Client: A tyrosine on a strand of the target, a bacterial plasmid stabilization protein, lies under two loops of my nanobody. How do mutations around this site fare?

Target: MILKNVGSVPQTPIYLPEARNAVKKLPPAIKPSVKHGIERFINHPFDGKELVDELSSFRSIAIGKYRIIYMIIEKQRLIEIYFIGHRRDVYMSFKELLEKINKSPF

Starting binder: EVQLVESGGGLVQAGGSLRLSCAASGSITSFLLSRWYRQAPGKQRELVASISSGGRTEYVDSVKGRFTISRDNAENTLYLQMNSLKPEDTAVYYCWDLYARLAGGDYWGQGTQVTVSS

Modelled complex:
Amino acid sequence: MILKNVGSVPQTPIYLPEARNAVKKLPPAIKPSVKHGIERFINHPFDGKELVDELSSFRSIAIGKYRIIYMIIEKQRLIEIYFIGHRRDVYMSFKELLEKINKSPF
Amino acid sequence: EVQLVESGGGLVQAGGSLRLSCAASGSITSFLLSRWYRQAPGKQRELVASISSGGRTEYVDSVKGRFTISRDNAENTLYLQMNSLKPEDTAVYYCWDLYARLAGGDYWGQGTQVTVSS
Repeated sequence: MILKNVGSVPQTPIYLPEARNAVKKLPPAIKPSVKHGIERFINHPFDGKELVDELSSFRSIAIGKYRIIYMIIEKQRLIEIYFIGHRRDVYMSFKELLEKINKSPF
Repeated sequence: EVQLVESGGGLVQAGGSLRLSCAASGSITSFLLSRWYRQAPGKQRELVASISSGGRTEYVDSVKGRFTISRDNAENTLYLQMNSLKPEDTAVYYCWDLYARLAGGDYWGQGTQVTVSS
């Protein structure tokens, strides 16, 4: 069960740095609706679509034209949000981020 | 902030075995793509082994059949079992993980020295 705050809902997800930056960069007109959608999705985290191939450890959920890429960490009862972006390019952009980090360990 | 700490190195005779550990501390919740690297004196750091989030492993040819990478996500620990050690395996061994990079940047551990004597 995903309850960072120990059995009580609502729980607050952990935003990784790229997701945190993406929230800051959202257009002001849509930022409230994306935030509200995230607050609702944490009560139904398994409803997100399981991703495939190199992204198979992640899920995504749609909030309007935006997509939230996240992972459920069942043992720690946490939701980690990795990436947020427009549906048009979110998956390619996240894949590029992972490849950049993966290819530059030195 | 995630910190990786390597341990388990030491001096061992050729043909011997060692098991390296990499503990993650701080806010880490899971390893995603984990690797062991090694660096011998005067050489570049090189990939030794990797393990994906789904458990698929890959090894450099020089260690295939001798080294085994594994992971315990419940304990946030990465392992490298090294068997049939050779003097050319002498190096400082470092662990690396994609989540640690995503969580705050490049976190190399301090490394652990492995010395294989003939």

Consultant: All structures and binding effects here are predicted by computation, not measured in a laboratory. That tyrosine is Tyr82. The site also includes the target's strand residues Met71, Ile73 and Glu80, a helix carrying Ile101 and Asn102, and a tail ending in Pro105 and Phe106. Each trial is compared with the parent sequence, the best design so far.

Client: The binder's Arg35, in CDR1, hydrogen-bonds to target Asn102. Is R35E a gain or a loss for binding?

Consultant: A large predicted loss. The variant has no reliable placement on the target. Glutamate is shorter and reverses the charge, so it probably cannot replace arginine's bond.

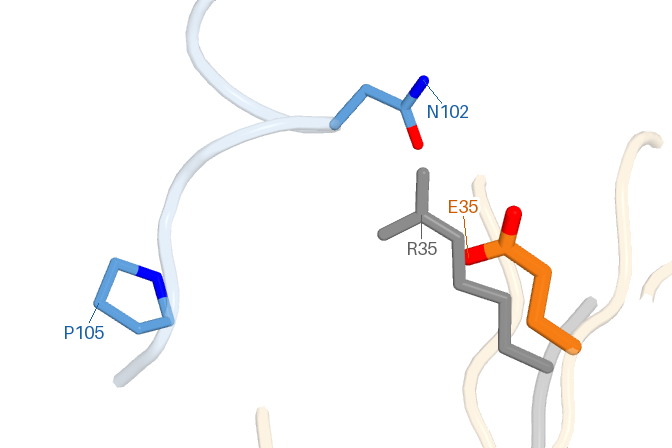
R35E near target Asn102 and Pro105, with the old side chain gray, the new one orange and target residues blue. These views use one predicted model apiece and draw its polar contacts as dashes; a bond that most other predictions lack is treated as absent in the text.

Client: In CDR3, binder Leu98 rests on target Ile101, while binder Tyr99 touches Leu16 and Tyr82 and hydrogen-bonds to Glu80. L98F/Y99T: keep or toss?

Consultant: Toss; predicted binding is far worse. No convincing complex emerges. Threonine may fall short of Glu80, or phenylalanine may crowd the helix, but this trial cannot separate them.

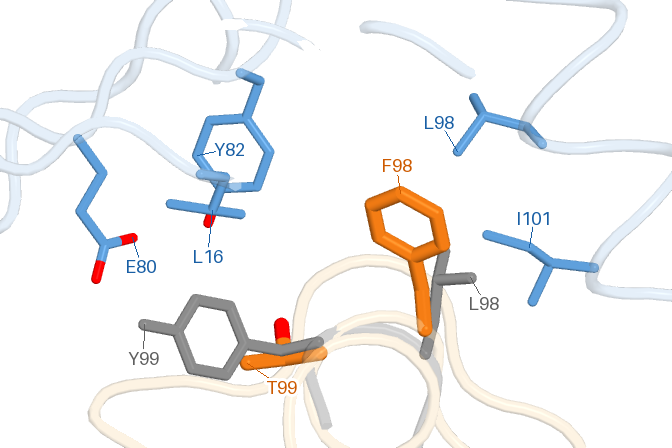
L98F/Y99T with target Leu16, Glu80, Tyr82, Leu98 and Ile101.

Client: Binder Thr29, in CDR1, touches target Leu78 and hydrogen-bonds to Glu80. Binder Leu102, in CDR3, nestles among target Tyr82, Leu97, Leu98 and Ile101. With T29M/L102Q, do we lose affinity?

Consultant: Yes, predicted affinity falls. The binder's position becomes uncertain. Methionine lacks threonine's hydroxyl, and glutamine brings a polar amide to a greasy patch; either could be responsible.

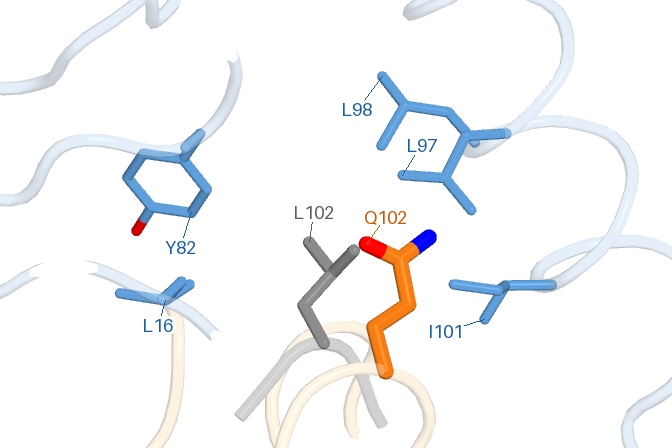
L102Q, overlaid on the parent's pose, with target Tyr82, Leu97, Leu98 and Ile101.

Client: The binder's Leu32, in CDR1, lies against target Met71 and Tyr82. What's L32Y likely to do to binding?

Consultant: It is expected to diminish it. There is no dependable arrangement to inspect, though the larger, more polar ring may fit poorly against these strands.

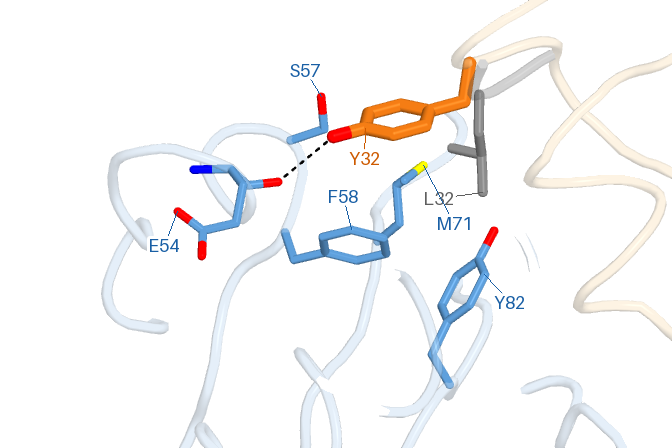
L32Y with target Phe58, Met71 and Tyr82.

Client: Binder Ser53, in CDR2, hydrogen-bonds to target Ser57, and binder Leu98 still meets Ile101. Would you call S53F/L98T a gain or a loss?

Consultant: A predicted gain, and this becomes the parent sequence. Phe53 lies against Ser57, Thr98 hydrogen-bonds to target Asn102, and binder Leu33 now touches Asn102 too. The binder gives up Arg35's bond to Asn102, Leu32's contact with Tyr82 and Tyr99's with Leu16. A broader packing surface and a new polar partner plausibly outweigh those losses, but neither mutation earns the credit alone.

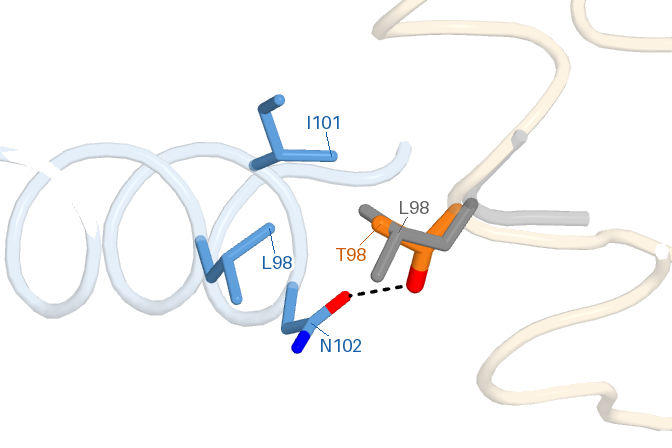
L98T with target Leu98, Ile101 and Asn102.

Client: The binder's Ser30, in CDR1, only grazes target Met71, Ile73, Glu80 and Tyr82. Do we keep or toss S30I?

Consultant: Keep; modelled binding improves, so it joins the parent sequence. Ile30 settles onto Met71 and Ile73, while binder Thr29 gains packing against Glu80 and Tyr99 regains Leu16. Isoleucine probably covers a hydrophobic patch that small, polar serine leaves open.

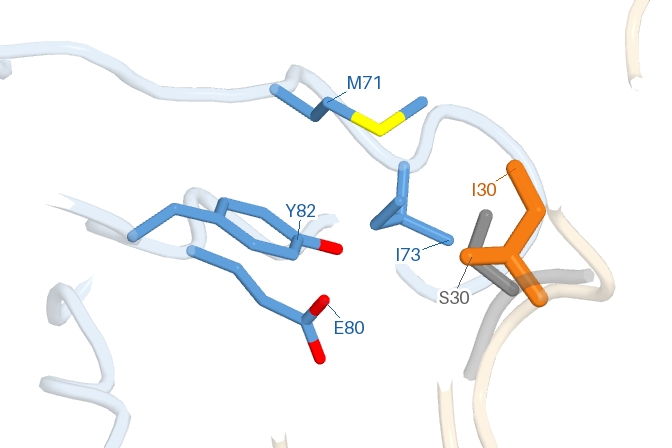
S30I with target Met71, Ile73, Glu80 and Tyr82.

Client: So binder Ile30 covers Met71 and Ile73, and Leu102 sits between Tyr82 and the target helix. Does I30P/L102I cost affinity?

Consultant: Yes, computed affinity falls sharply. No clear binding mode appears. Proline may distort CDR1, and isoleucine, branching closer to the backbone, may not fit leucine's space.

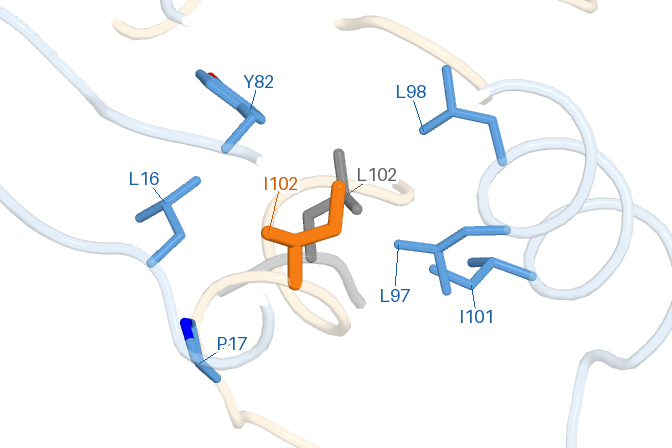
L102I with target Tyr82, Leu97, Leu98 and Ile101.

Client: From those same hydrophobic contacts, what's I30M/L102M likely to do?

Consultant: Greatly weaken binding, by the prediction. Again the placement is unreliable. Methionine is hydrophobic but long and flexible, which suggests that shape matters at one or both positions.

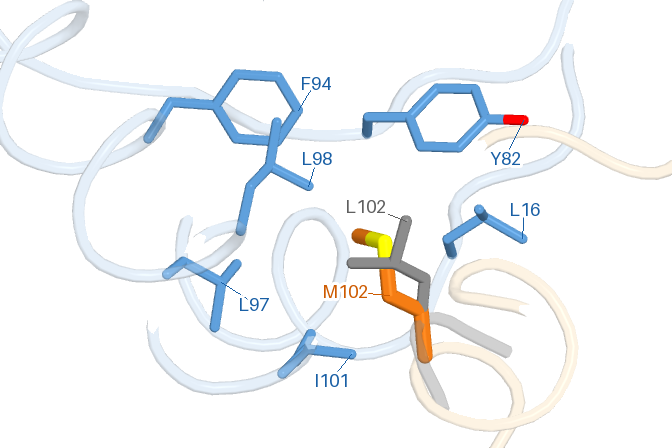
L102M with target Tyr82, Phe94, Leu97, Leu98 and Ile101.

Client: In the binder's CDR3, Trp96 contacts target Ile101 and Pro105, while Arg101 lies along Ile101 and hydrogen-bonds to the Ser104 backbone. Is W96Y/R101F a gain or a loss?

Consultant: A heavy loss in predicted binding. The new contacts cannot be trusted, but phenylalanine cannot donate arginine's hydrogen bond and tyrosine offers less surface than tryptophan. Both might loosen the hold on the target's tail.

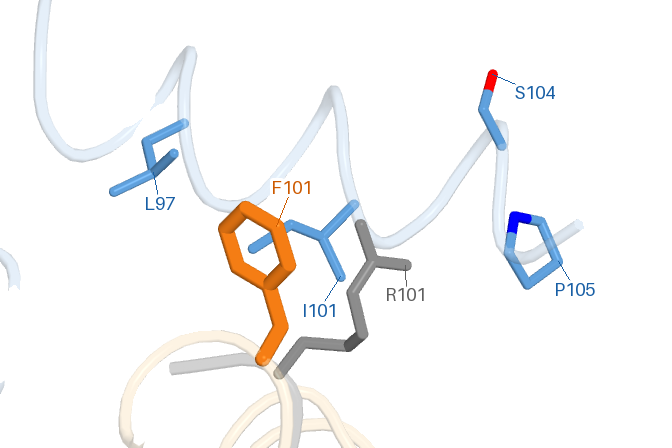
R101F with target Leu97, Ile101, Ser104 and Pro105.

Client: Binder Leu33, in CDR1, leans on target Asn102. L33N: keep or toss?

Consultant: Toss; computed binding worsens. Asn33 hardly reaches Asn102, and binder Leu32 loses a contact with target Phe58. Although Asn102 is polar, it seems better served here by leucine's packing than by another amide.

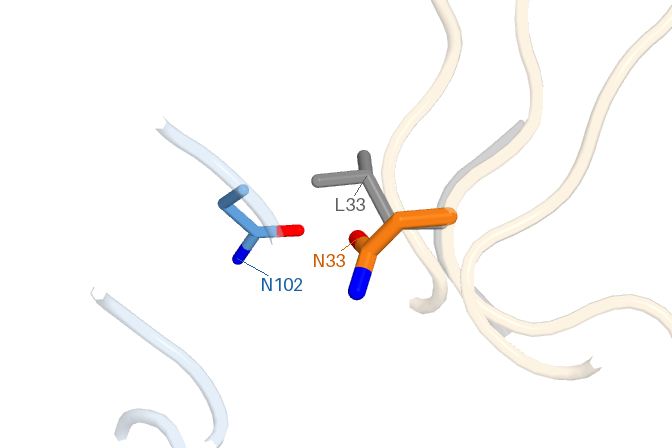
L33N with target Asn102.

Client: With binder Leu33 on Asn102 and Leu102 in its hydrophobic patch, do we lose affinity by making L33V/L102R?

Consultant: Yes, predicted affinity drops steeply. The binder finds no well-defined position. Burying arginine's charge would probably be costly, though the shorter valine may contribute.

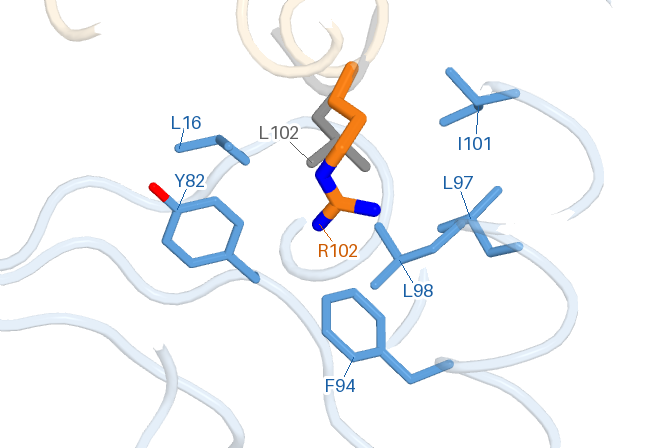
L102R, overlaid on the parent's pose, with target Tyr82, Leu97, Leu98 and Ile101.

Client: Binder Phe53 now touches target Ser57 and Met71, and Arg101 holds Ile101 and the Ser104 backbone. What should we expect from F53L/R101Y?

Consultant: Much weaker modelled binding. Leu53 keeps both neighbors, and Tyr101 still meets Ile101, but the Ser104 bond disappears, as does binder Leu32's contact with Phe58. The missing bond is a reasonable suspect, though its effect is not isolated.

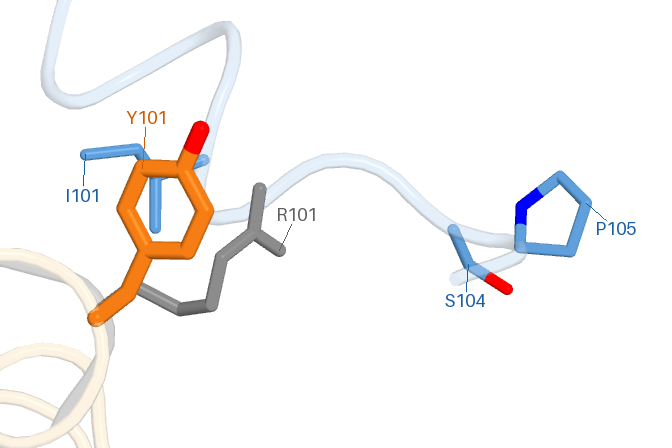
R101Y with target Ile101, Ser104 and Pro105.

Client: Binder Tyr99 contacts target Leu16, Glu80 and Tyr82, with a hydrogen bond to Glu80. In your view, is Y99L a gain or a loss?

Consultant: A large computed loss. Leu99 lies against target Phe58, Met71 and Tyr82, and both it and binder Thr29 lose hold of Glu80. Binder Arg35 also stops packing against Asn102. Binder Trp96 picks up Asn102 and a bond to the Pro105 backbone, and Ala103 reaches Leu16, but these apparently cannot replace the bonds to Glu80's carboxylate.

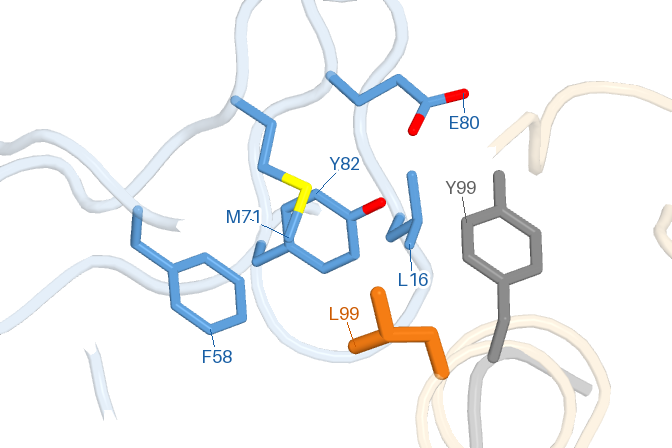
Y99L with target Leu16, Phe58, Met71, Glu80 and Tyr82.

Client: Back to binder Leu33, resting on Asn102. Is L33W one to keep or toss?

Consultant: Toss; binding is predicted to be much worse. Trp33 still touches Asn102, while binder Tyr99 loses Leu16. The bulky ring may shift the binder, but the contacts do not explain so large a drop.

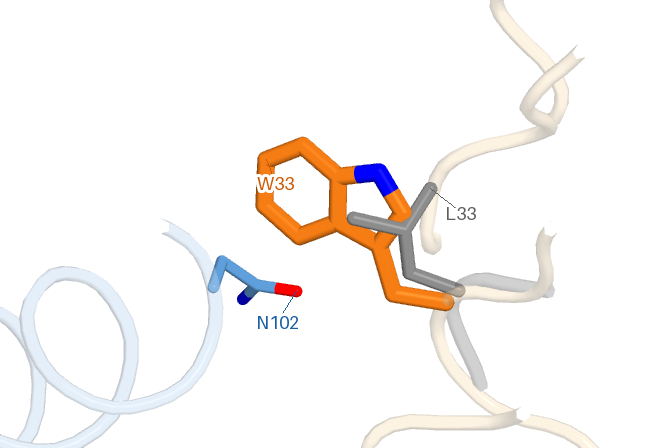
L33W with target Asn102.

Client: Binder Arg35 now lies against target Asn102 and hydrogen-bonds to its backbone. If we make R35L, does affinity suffer?

Consultant: Yes, expected affinity falls a long way. Leu35 makes no lasting target contact, and binder Arg101 loses its bond to Ser104. Together with R35E, this suggests the position needs arginine's reach and hydrogen-bond donors.

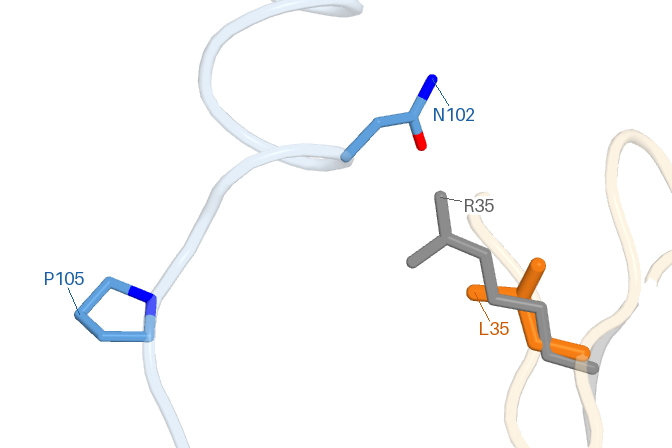
R35L with target Asn102 and Pro105.

Client: The binder's Asp106, in CDR3, just brushes target Pro105. What's D106I likely to do?

Consultant: Little or nothing to predicted binding, so the parent sequence stays. Ile106 has no persistent target contact, although binder Trp96 gains a bond to the Pro105 backbone. The position is probably too peripheral to matter much.

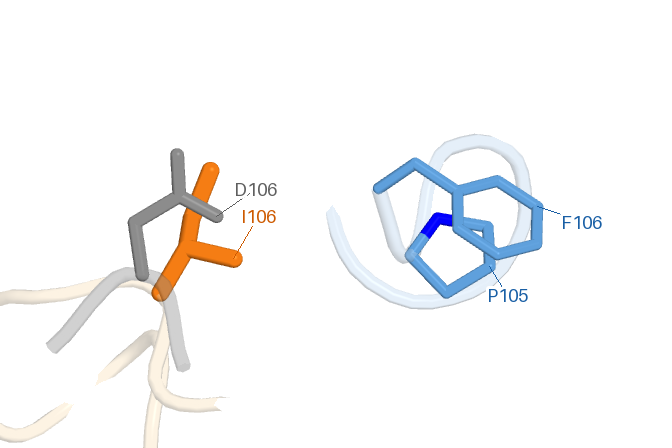
D106I with target Pro105 and Phe106.

Client: L33I swaps the binder's leucine on Asn102 for its isomer. Gain or loss?

Consultant: A large loss, as modelled. Ile33 keeps the contact and binder Arg35 gains a bond to Asn102, but Thr98 loses its own, and Tyr99 leaves Leu16. Moving the branch point may disturb the hydrogen bonding around that asparagine.

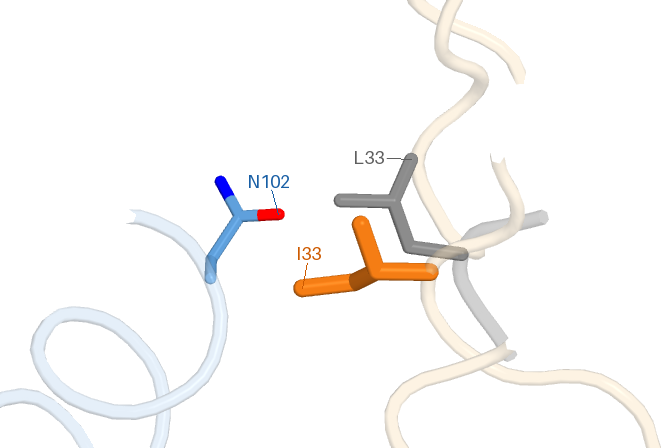
L33I with target Asn102.

Client: Binder Phe53 sits against target Ser57 and Met71. F53Y: keep or toss?

Consultant: Either; predicted binding is about the same, and the parent sequence retains phenylalanine. Tyr53 touches the same residues, so the ring presumably does the work and the hydroxyl adds little.

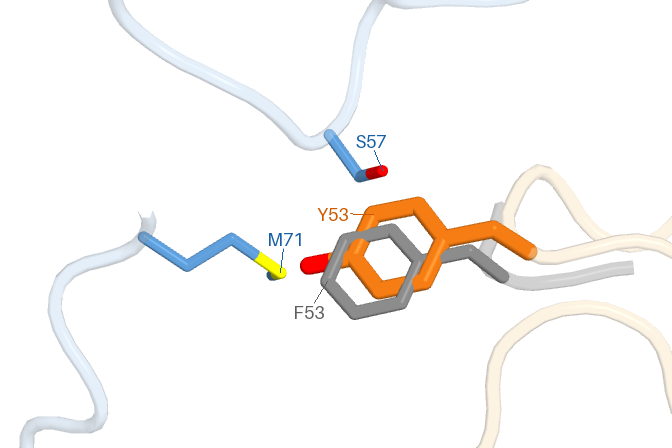
F53Y with target Ser57 and Met71.

Client: Binder Ile28, in CDR1, has no consistent contact with the target. If we make I28F, do we lose affinity?

Consultant: No, we are predicted to gain it, and the mutation is carried forward. Phe28 only skims target Gln76, and binder Tyr99 loses Leu16, so the contacts do not explain the gain. The ring might help shape CDR1, but that is conjecture.

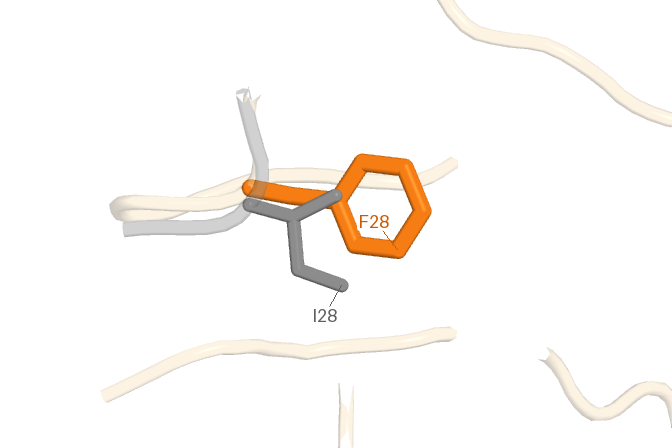
I28F, with no target residue close enough to be drawn.

Client: Which design is best overall?

Consultant: The one carrying I28F/S30I/S53F/L98T. Its predicted binding is far better than the starting design's, and its interface is modelled with confidence.

Final binder: EVQLVESGGGLVQAGGSLRLSCAASGSFTIFLLSRWYRQAPGKQRELVASISFGGRTEYVDSVKGRFTISRDNAENTLYLQMNSLKPEDTAVYYCWDTYARLAGGDYWGQGTQVTVSS

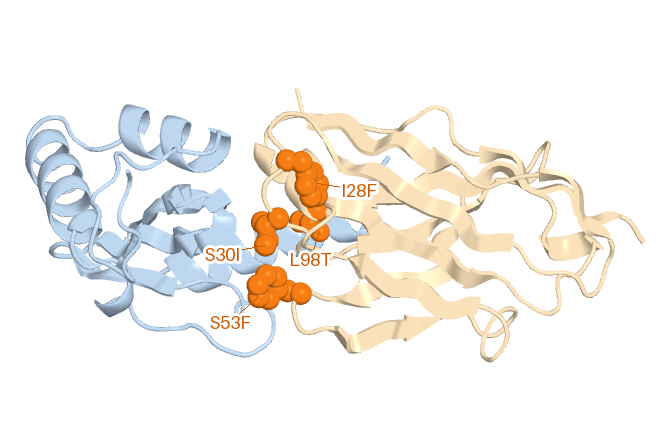
The whole final complex, with the target pale blue, the binder pale orange and side chains that differ from the start as orange spheres.

Client: What does this target want from a binder?

Consultant: On the strands, the predictions favor well-fitted hydrophobic cover beside specific hydrogen bonds. That means binder Ile30 on target Met71 and Ile73, Leu32 on Met71, and phenylalanine or tyrosine at binder position 53 over Met71 and nearby Ser57. Binder Thr29 and Tyr99, both bearing hydroxyls, partner target Glu80.

On the helix, they favor binder Leu102 among target Leu97, Leu98, Ile101 and the adjacent Tyr82, although it is only ever mutated alongside another position. Target Asn102 is best surrounded by the binder's Leu33 for packing and Arg35 and Thr98 for hydrogen bonds. At the tail, binder Arg101 bonds to the backbone, while the binder's Tyr37, Arg45, Trp96 and Trp108 cover Pro105 and Phe106. Phenylalanine is preferred at binder position 28, for unclear reasons.

The predictions argue against removing the hydrogen-bond donors at binder positions 35, 99 and probably 101, putting bulky rings at 32 or 33, and, less certainly, placing polar groups at 102. Even conservative swaps deserve caution, since isoleucine at binder position 33 is predicted to be a far poorer choice than leucine.